The starting design is a nanobody that sits against a largely helical patch of its target, a translation initiation inhibitor.

Target sequence: MQRFKFLRTAISVSVLGAAAVVANAAGAQSPNGVKAVNPPGAIKTTGTWGVASRGGDFVFVAGMRGIDPKTNTLVGGDEARIRQAFLNMKLIAESEGAGLQDCTRIVVYVTDMFRFRPLVNKVQEELWGKEPYPPRTIVEVHRLNQDDIMEVEGTFYAPVRK

Starting nanobody: EVQLVESGGGLVQPGGSLTLSCAASGFTIGDFISAWYRQAPGKKRELVAGITIAGVIKYMDSVKGRFTISRDNAKNSVYLQMNSLRAEDTAVYYCATFQDSPPKRPPIPYELWGQGTLVTVSS

In silico complex, binder last:
């Protein structure tokens, strides 16, 4: 019993177990360990994109628009919509253990630099409070999806342990 | 009290000219971004021309070469000179100012709009 069971069982089970694990990993995982990030309460994607990904110690949040994550529809009012875009990004960063102060970079897209850049500045002051603010690129674009006014993407330092 | 007051709208024939004026009161207009927007019936409000605090100017493509924005700090006013007017220029024109940085002093709002002045280009 003892001398036969361990050798035969270990070899057969290990081979089958390894094959099953490899098959599941190959179907969904990046070869170099990029992980999809999709926390509860994030907005729902409607296309060929994810809300965020992790590469090592960094989290990359997709372009966030002022979509209410409960209804998946645009928030009314320009300032409130811009605030919701930043809150959508903040929720995702927090799900990975980062705060707004761990933001290493944002890129902001607006459809009217004169009108919407001041509202972006107001919302950032509200959310970050005081300096330092994250490094920012802000650009004017001809059009955003759904004729929206603003979109923000961000990168966060969120070490996994240690 | 802070406000913006537009004037100079009216009825004009195609090819004609108008000068819109926007007078600021209760604040110094040169400390703000200033712009003219317009809204035709059933359309979204759109930027026509803007001028930054530093004096950098932008025009929408369809008015470039025909319209001129200017700011006169001594008169605390912004102007839109509209030449070679076309039927598609028919709209309510709004003056607006925006703060480009965190608020310097309440109660000046982040954005301030005038009441609008109607421009009608018609035979």
């Amino acid at each position: 019993m003892q001398r036969f069971k361990f050798l035969r069982t270990a070899i057969s089970v290990s081979v089958l177990g390894a094959a099953a694990v490899v098959a599941n990993a190959a179907g969904a995982q990046s070869p170099n360990g990029v992980k999809a990030v999709n926390p509860p309460g994030a907005i729902k994607t409607t296309g060929t994109w994810g809300v965020a990904s992790r590469g090592g110690d960094f989290v990359f949040v997709a372009g966030m628009r002022g979509i209410d994550p409960k209804t998946n529809t645009l928030v009314g009012g320009d300032e409130a919509r811009i605030r919701q875009a930043f809150l959508n990004m903040k929720l995702i960063a927090e799900s990975e253990g980062a705060g707004l102060q761990d933001c290493t970079r944002i890129v902001v897209y607006v459809t009217d630099m004169f009108r919407f850049r001041p509202l972006v500045n107001k919302v950032q002051e509200e959310l970050w409070g005081k300096e330092p603010y994250p490094p920012r690129t802000i650009v004017e674009v001809h059009r955003l999806n759904q004729d929206d006014i603003m979109e923000v993407e961000g990168t966060f330092y969120a070490p996994v342990r240690k | 009290e802070v406000q913006l007051v537009e004037s100079g709208g009216g009825l004009v024939q195609p090819g004609g000219s108008l000068t819109l004026s926007c007078a600021a009161s209760g604040f110094t207009i040169g400390d703000f971004i200033s712009a003219w927007y317009r809204q035709a019936p059933g359309k979204k409000r759109e930027l026509v021309a803007g001028i930054t605090i530093a004096g950098v100017i932008k025009y929408m493509d369809s008015v470039k070469g025909r319209f001129t924005i200017s700011r006169d700090n001594a008169k605390n006013s912004v102007y839109l000179q509209m030449n070679s007017l076309r039927a598609e220029d028919t709209a309510v024109y709004y003056c607006a100012t925006f703060q480009d940085s965190p608020p310097k002093r309440p109660p000046i709002p982040y954005e301030l709009w005038g009441q609008g002045t109607l421009v009608t280009v018609s035979s």

The structures and binding effects here are all computed, not measured, and may be mistaken. Numbering is sequential along each chain and follows no antibody scheme.

The binder's Ile33, Leu47, Thr52, Lys58 and Phe98 gather around target Phe114, while CDR3 follows the target from Arg115 to Glu125. Binder Tyr37 hydrogen-bonds to target Asp112, and binder Lys58 pairs with target Glu140.

## Step 1: Phe98

In silico, swapping Phe98 to Leu should lower affinity for the target. Leucine still reaches target Phe114 and Arg115 from this CDR3 position, but probably covers them less fully than the broad aromatic ring. Phe98 stays.

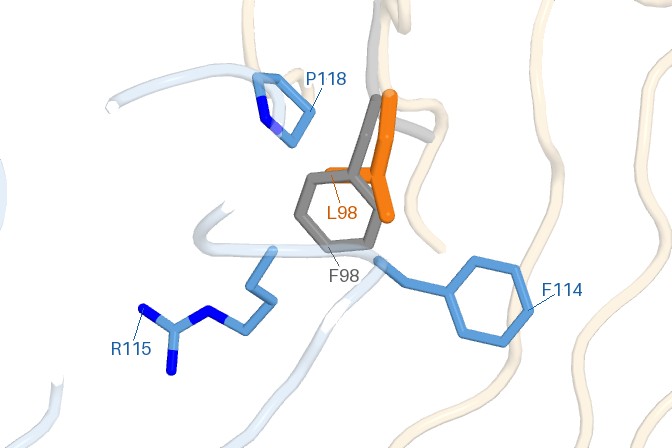
Phe98 to Leu, with the old side chain gray, the new one orange, and target Phe114, Arg115 and Pro118 blue. Dashes in these pictures mark polar contacts in a single prediction; some don't hold up in repeat predictions, and the text doesn't count them.

## Step 2: Pro102

For Pro102 to Val in CDR3, we'd expect binding on par with the working design's. Valine largely gives up proline's contact with target Glu125, but binder Arg105 gains a salt bridge to that glutamate and binder Asp100 adds a hydrogen bond to target Asn121. These changes may cancel, and the swap is not kept.

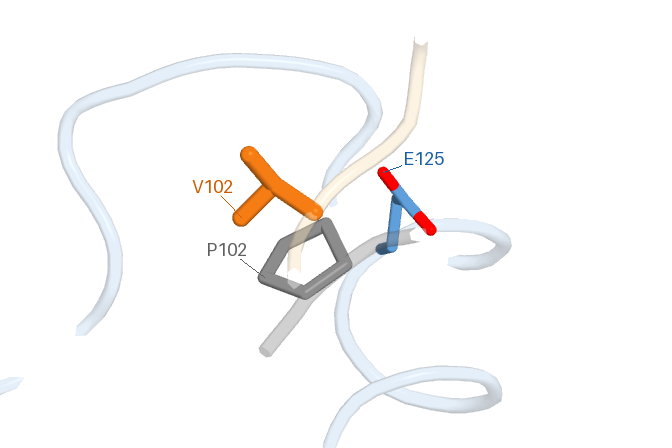
Pro102 to Val beside target Glu125.

## Step 3: Gly50

Engineered into the working design, Gly50 to Thr is predicted to loosen binding sharply. This CDR2 glycine just grazes target Phe114, and the variant cannot be placed reliably. A branched side chain may take space the target's ring needs, so glycine stays.

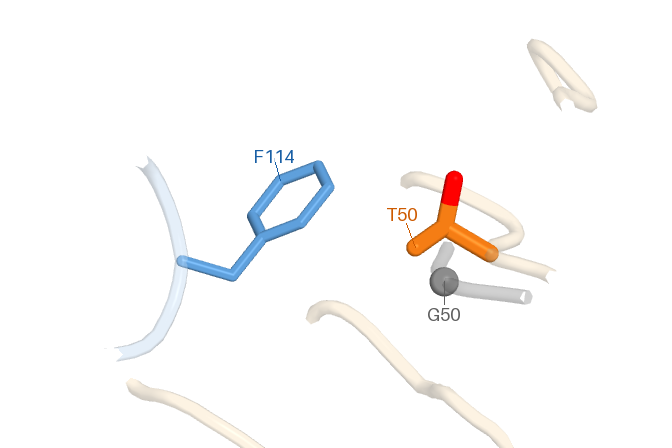
Gly50 to Thr beside target Phe114.

## Step 4: Tyr110

Predicted affinity after Tyr110 to Arg stands level with the working design's. This CDR3 tyrosine lies against target Pro118 and Lys122 and hydrogen-bonds to Glu125. Arginine trades that bond for a salt bridge but leaves Pro118, while binder Glu111 loses its bridge to target Arg115. The exchange looks even and is not adopted.

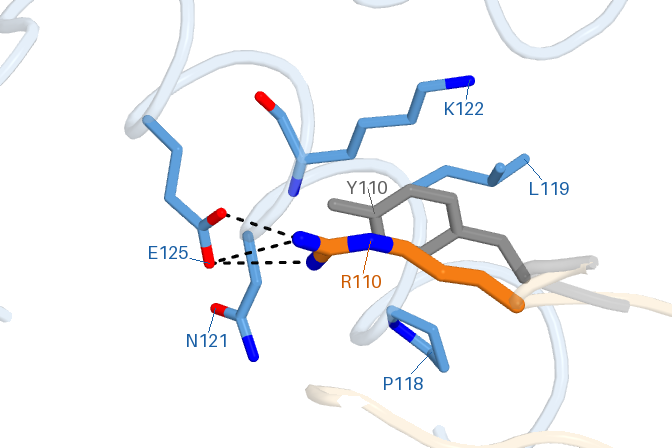
Tyr110 to Arg near target Pro118, Lys122 and Glu125.

## Step 5: Gly50 and Ser101

With Gly50 to Glu and Ser101 to Asp, modelled binding strength seems far lower than the working design's. The original residues only brush target Phe114 and Asn121, respectively, and the variant has no dependable pose. Crowding at position 50 would fit the threonine result, though the aspartate could contribute. Both swaps are dropped.

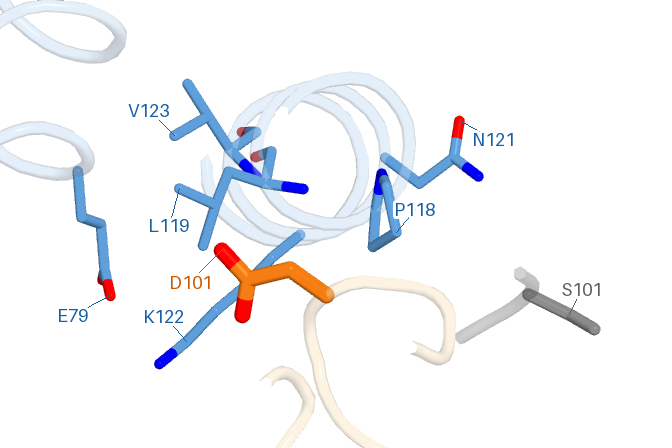
Ser101 to Asp, with the variant laid onto the earlier pose, near target Pro118, Asn121 and Lys122.

## Step 6: Tyr110

Tyr110 to Met is predicted to leave the binder about as able to bind. Methionine keeps the packing against target Pro118 and Lys122 without the hydrogen bond to Glu125, suggesting that bond is dispensable. The working design is unchanged.

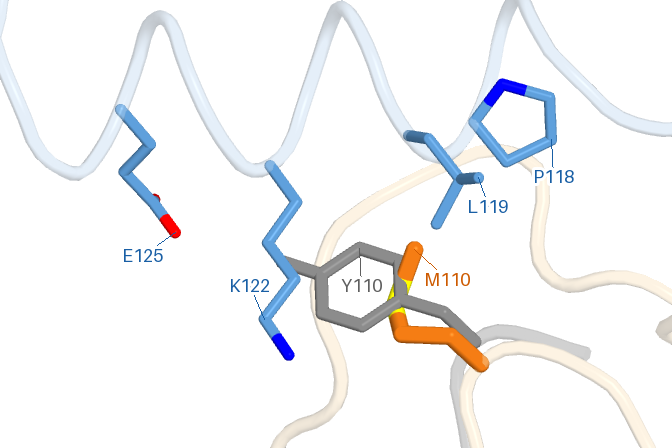
Tyr110 to Met near target Pro118, Lys122 and Glu125.

## Step 7: Gly50

In silico, Gly50 to Tyr should lower affinity greatly. Glycine's light touch on target Phe114 gives way to a complex that cannot be modelled with confidence. Branched, acidic and aromatic replacements have now all fared badly, which points to a lack of room. Glycine remains.

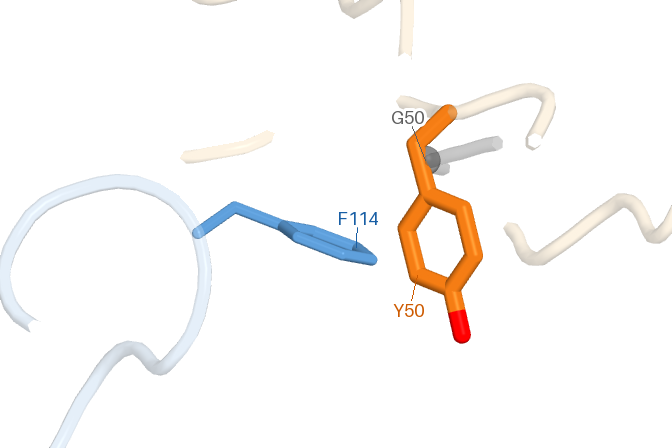
Gly50 to Tyr beside target Phe114.

## Step 8: Asp100

For Asp100 to Glu in CDR3, we'd expect binding much like the working design's. The salt bridge to target Arg117 goes, as does binder Tyr110's contact with target Pro118. The backbone hydrogen bonds to target Arg117 and Asn121 survive and may suffice to hold the loop. Aspartate is retained.

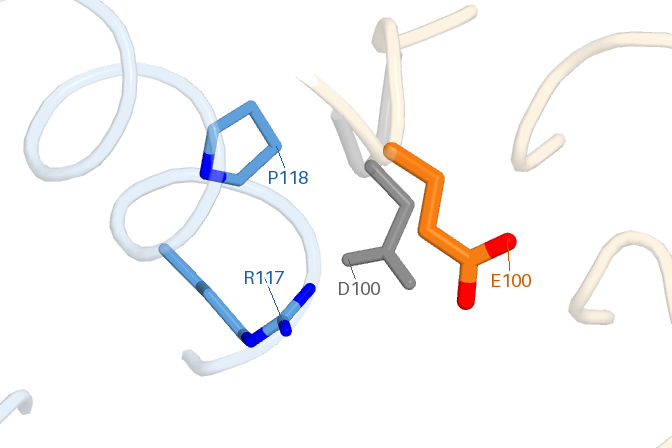
Asp100 to Glu near target Arg117 and Pro118.

## Step 9: Pro102

Built into the working design, Pro102 to Tyr tightens predicted binding. Tyrosine keeps the contact with target Glu125 and extends to target Tyr133. Binder Asp100 gains a hydrogen bond to target Asn121, and binder Arg105 a salt bridge to Glu125. Valine brought both bonds without benefit, so the ring's packing is the likelier cause. Tyr102 is carried forward.

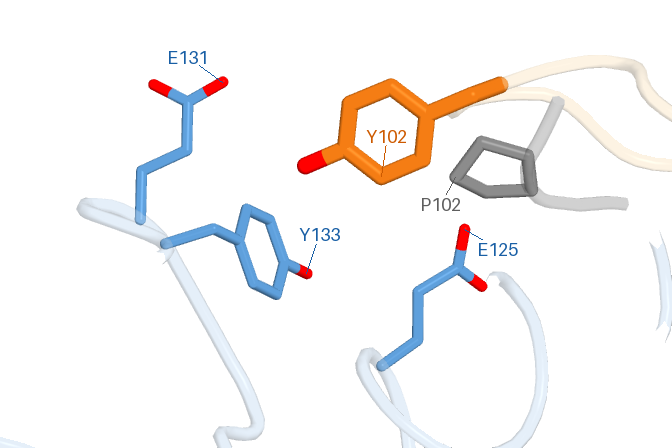
Pro102 to Tyr near target Glu125, Glu131 and Tyr133.

## Step 10: Phe98

Computed affinity after Phe98 to Leu, now alongside Tyr102, stands far below the working design's. Phenylalanine rests on target Phe114 and Arg115, whereas the leucine variant this time finds no convincing placement. The contacts don't explain why the penalty is larger than before. Phe98 stays.

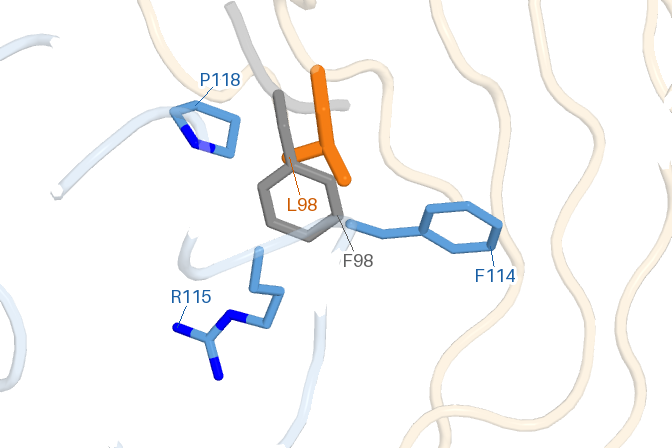
Phe98 to Leu near target Phe114, Arg115 and Pro118.

## Step 11: Phe98 and Glu111

With Phe98 to Glu and Glu111 to Phe, modelled binding seems far weaker than the working design's. These CDR3 swaps remove both the ring lying on target Phe114 and Arg115 and the acid paired with Arg115, and no reliable pose emerges. A charge in the aromatic cluster is plausibly costly, but the effects cannot be separated. Neither is kept.

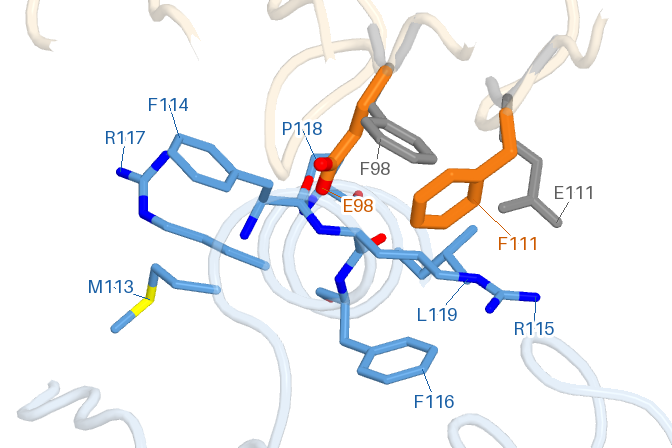
Phe98 to Glu and Glu111 to Phe, laid onto the earlier pose, near target Phe114, Arg115 and Leu119.

## Step 12: Tyr102 and Tyr110

Tyr102 to Lys with Tyr110 to Asp is expected to leave the binder less able to bind. Lys102 forms a salt bridge with target Glu125, but the packing on target Tyr133 and binder Arg105's own bridge are lost. Asp110 pairs with target Lys122, yet leaves target Leu119 and sits near the like charge of target Glu79. The new ion pairs apparently fail to repay those costs, and both tyrosines remain.

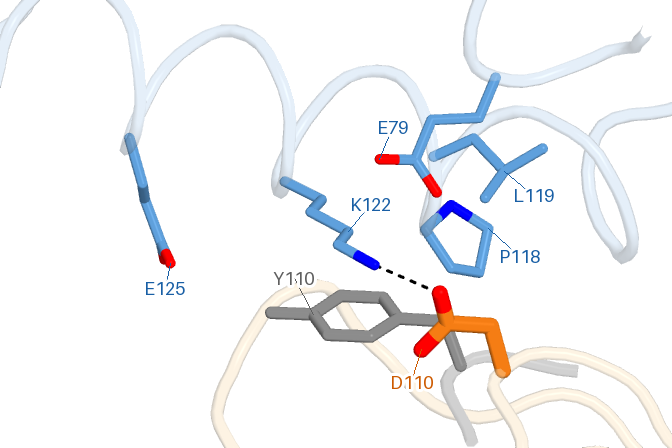
Tyr110 to Asp near target Glu79, Leu119 and Lys122.

## Step 13: Tyr110 and Glu111

In silico, Tyr110 to Thr with Glu111 to Ser should raise affinity. Threonine lies on target Pro118 and Leu119, where tyrosine lay on Leu119 and Lys122. Serine makes little contact and gives up the salt bridge to target Arg115, but removes an acid from beside target Asp78. Binder Tyr37 now meets Arg115, while binder Arg105 loses its bridge to target Glu125. Less repulsion and a snugger fit could each contribute, and the pair goes forward together.

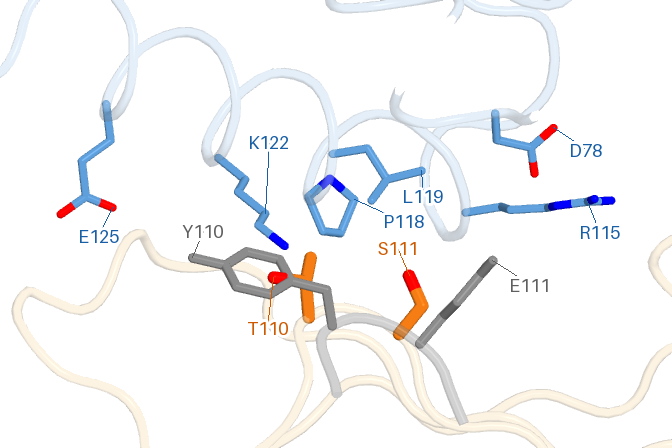
Tyr110 to Thr and Glu111 to Ser near target Asp78, Arg115, Pro118 and Leu119.

## Step 14: Thr52

For Thr52 to Asp in CDR2, we'd expect stronger binding than the working design's. Local contacts don't explain it, since aspartate only skims target Phe114 where threonine packed against it. Over in CDR3, binder Arg105 settles on target Lys122 and regains its bridge to Glu125, so the benefit may be indirect. Asp52 is adopted.

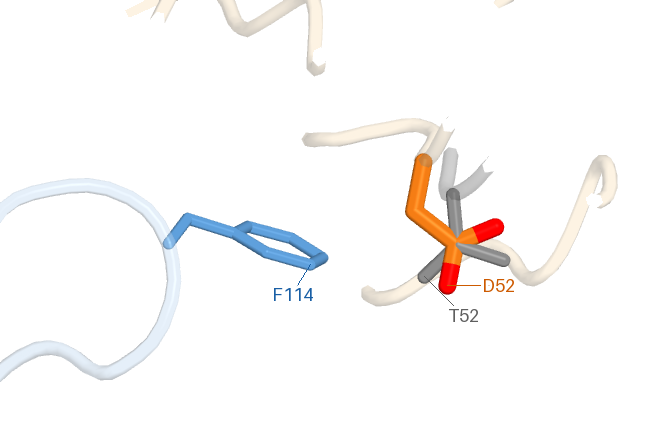
Thr52 to Asp beside target Phe114.

## Step 15: Phe98 and Arg105

Introduced together, Phe98 to Gly and Arg105 to Lys loosen predicted binding severely. Phe98 spanned target Phe114, Arg115 and Pro118, and Arg105 engaged target Lys122 and Glu125, but the variant has no trustworthy pose. Since lysine preserves the charge, the missing ring is the likelier culprit, though it is not tested alone. Both swaps are discarded.

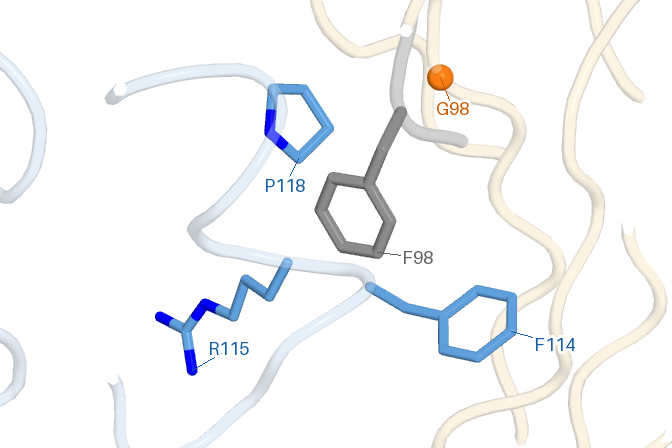
Phe98 to Gly near target Phe114, Arg115 and Pro118.

## Step 16: Val56 and Arg105

Predicted affinity after Val56 to Tyr and Arg105 to Tyr stands below the working design's. In CDR2, Tyr56 packs against target Phe114, which valine hardly reached, and binder Thr110 picks up target Lys122. However, Tyr105 loses arginine's hold on target Lys122 and Glu125, and binder Tyr102 loses a hydrogen bond to target Glu131. The losses seem to dominate, and neither swap is kept.

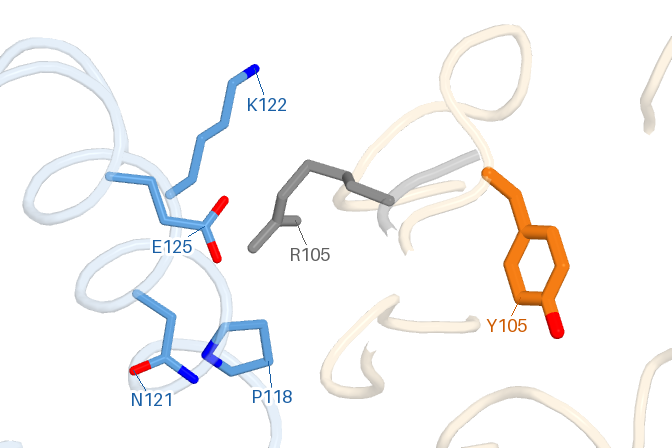
Arg105 to Tyr near target Lys122 and Glu125.

## Step 17: Asp100 and Arg105

With Asp100 to Arg and Arg105 to Trp, computed binding strength seems far lower than the working design's. Asp100 paired with target Arg117, touched Pro118 and hydrogen-bonded to Asn121; arginine scarcely engages, perhaps repelled by Arg117. Trp105 makes no lasting contact in place of those with target Lys122 and Glu125. Binder Tyr102 also loses its bond to target Glu131, and binder Trp113 leaves target Arg115. Either swap could be responsible, and both are dropped.

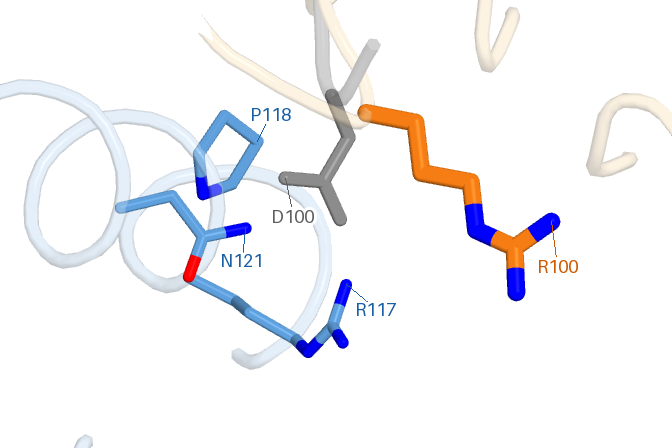
Asp100 to Arg near target Arg117, Pro118 and Asn121.

## What the target wants

The best design carries Thr52 to Asp, Pro102 to Tyr, Tyr110 to Thr and Glu111 to Ser. It is predicted to bind far better than the start, with a confidently modelled interface.

Final nanobody: EVQLVESGGGLVQPGGSLTLSCAASGFTIGDFISAWYRQAPGKKRELVAGIDIAGVIKYMDSVKGRFTISRDNAKNSVYLQMNSLRAEDTAVYYCATFQDSYPKRPPIPTSLWGQGTLVTVSS

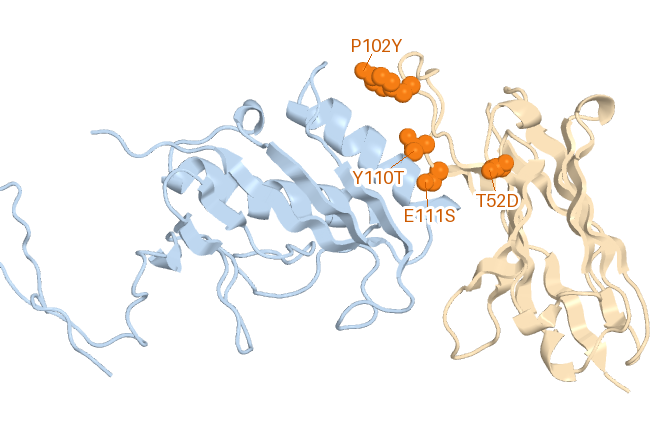
The final complex, with the target pale blue, the binder pale orange and the changed side chains as orange spheres.

The predictions favor a pocket for target Phe114 built from binder Ile33, Leu47, Lys58 and an aromatic Phe98, with Gly50 apparently leaving room. Framework Tyr37 and Trp113 support it by packing on target Arg115. Aspartate is preferred to threonine at binder position 52, for unclear reasons.

Along CDR3, they favor an acid at 100 near target Arg117, a tyrosine at 102 reaching target Tyr133, and probably an arginine at 105 for target Glu125. Position 110 tolerates several side chains, and does best as threonine paired with a small, neutral serine at 111.

They argue against adding a side chain at 50 or shrinking the ring at 98. On the less direct evidence of paired swaps, they also disfavor a positive charge at 100, aromatics at 105, and acids facing target Asp78 and Glu79, even when those acids make a salt bridge.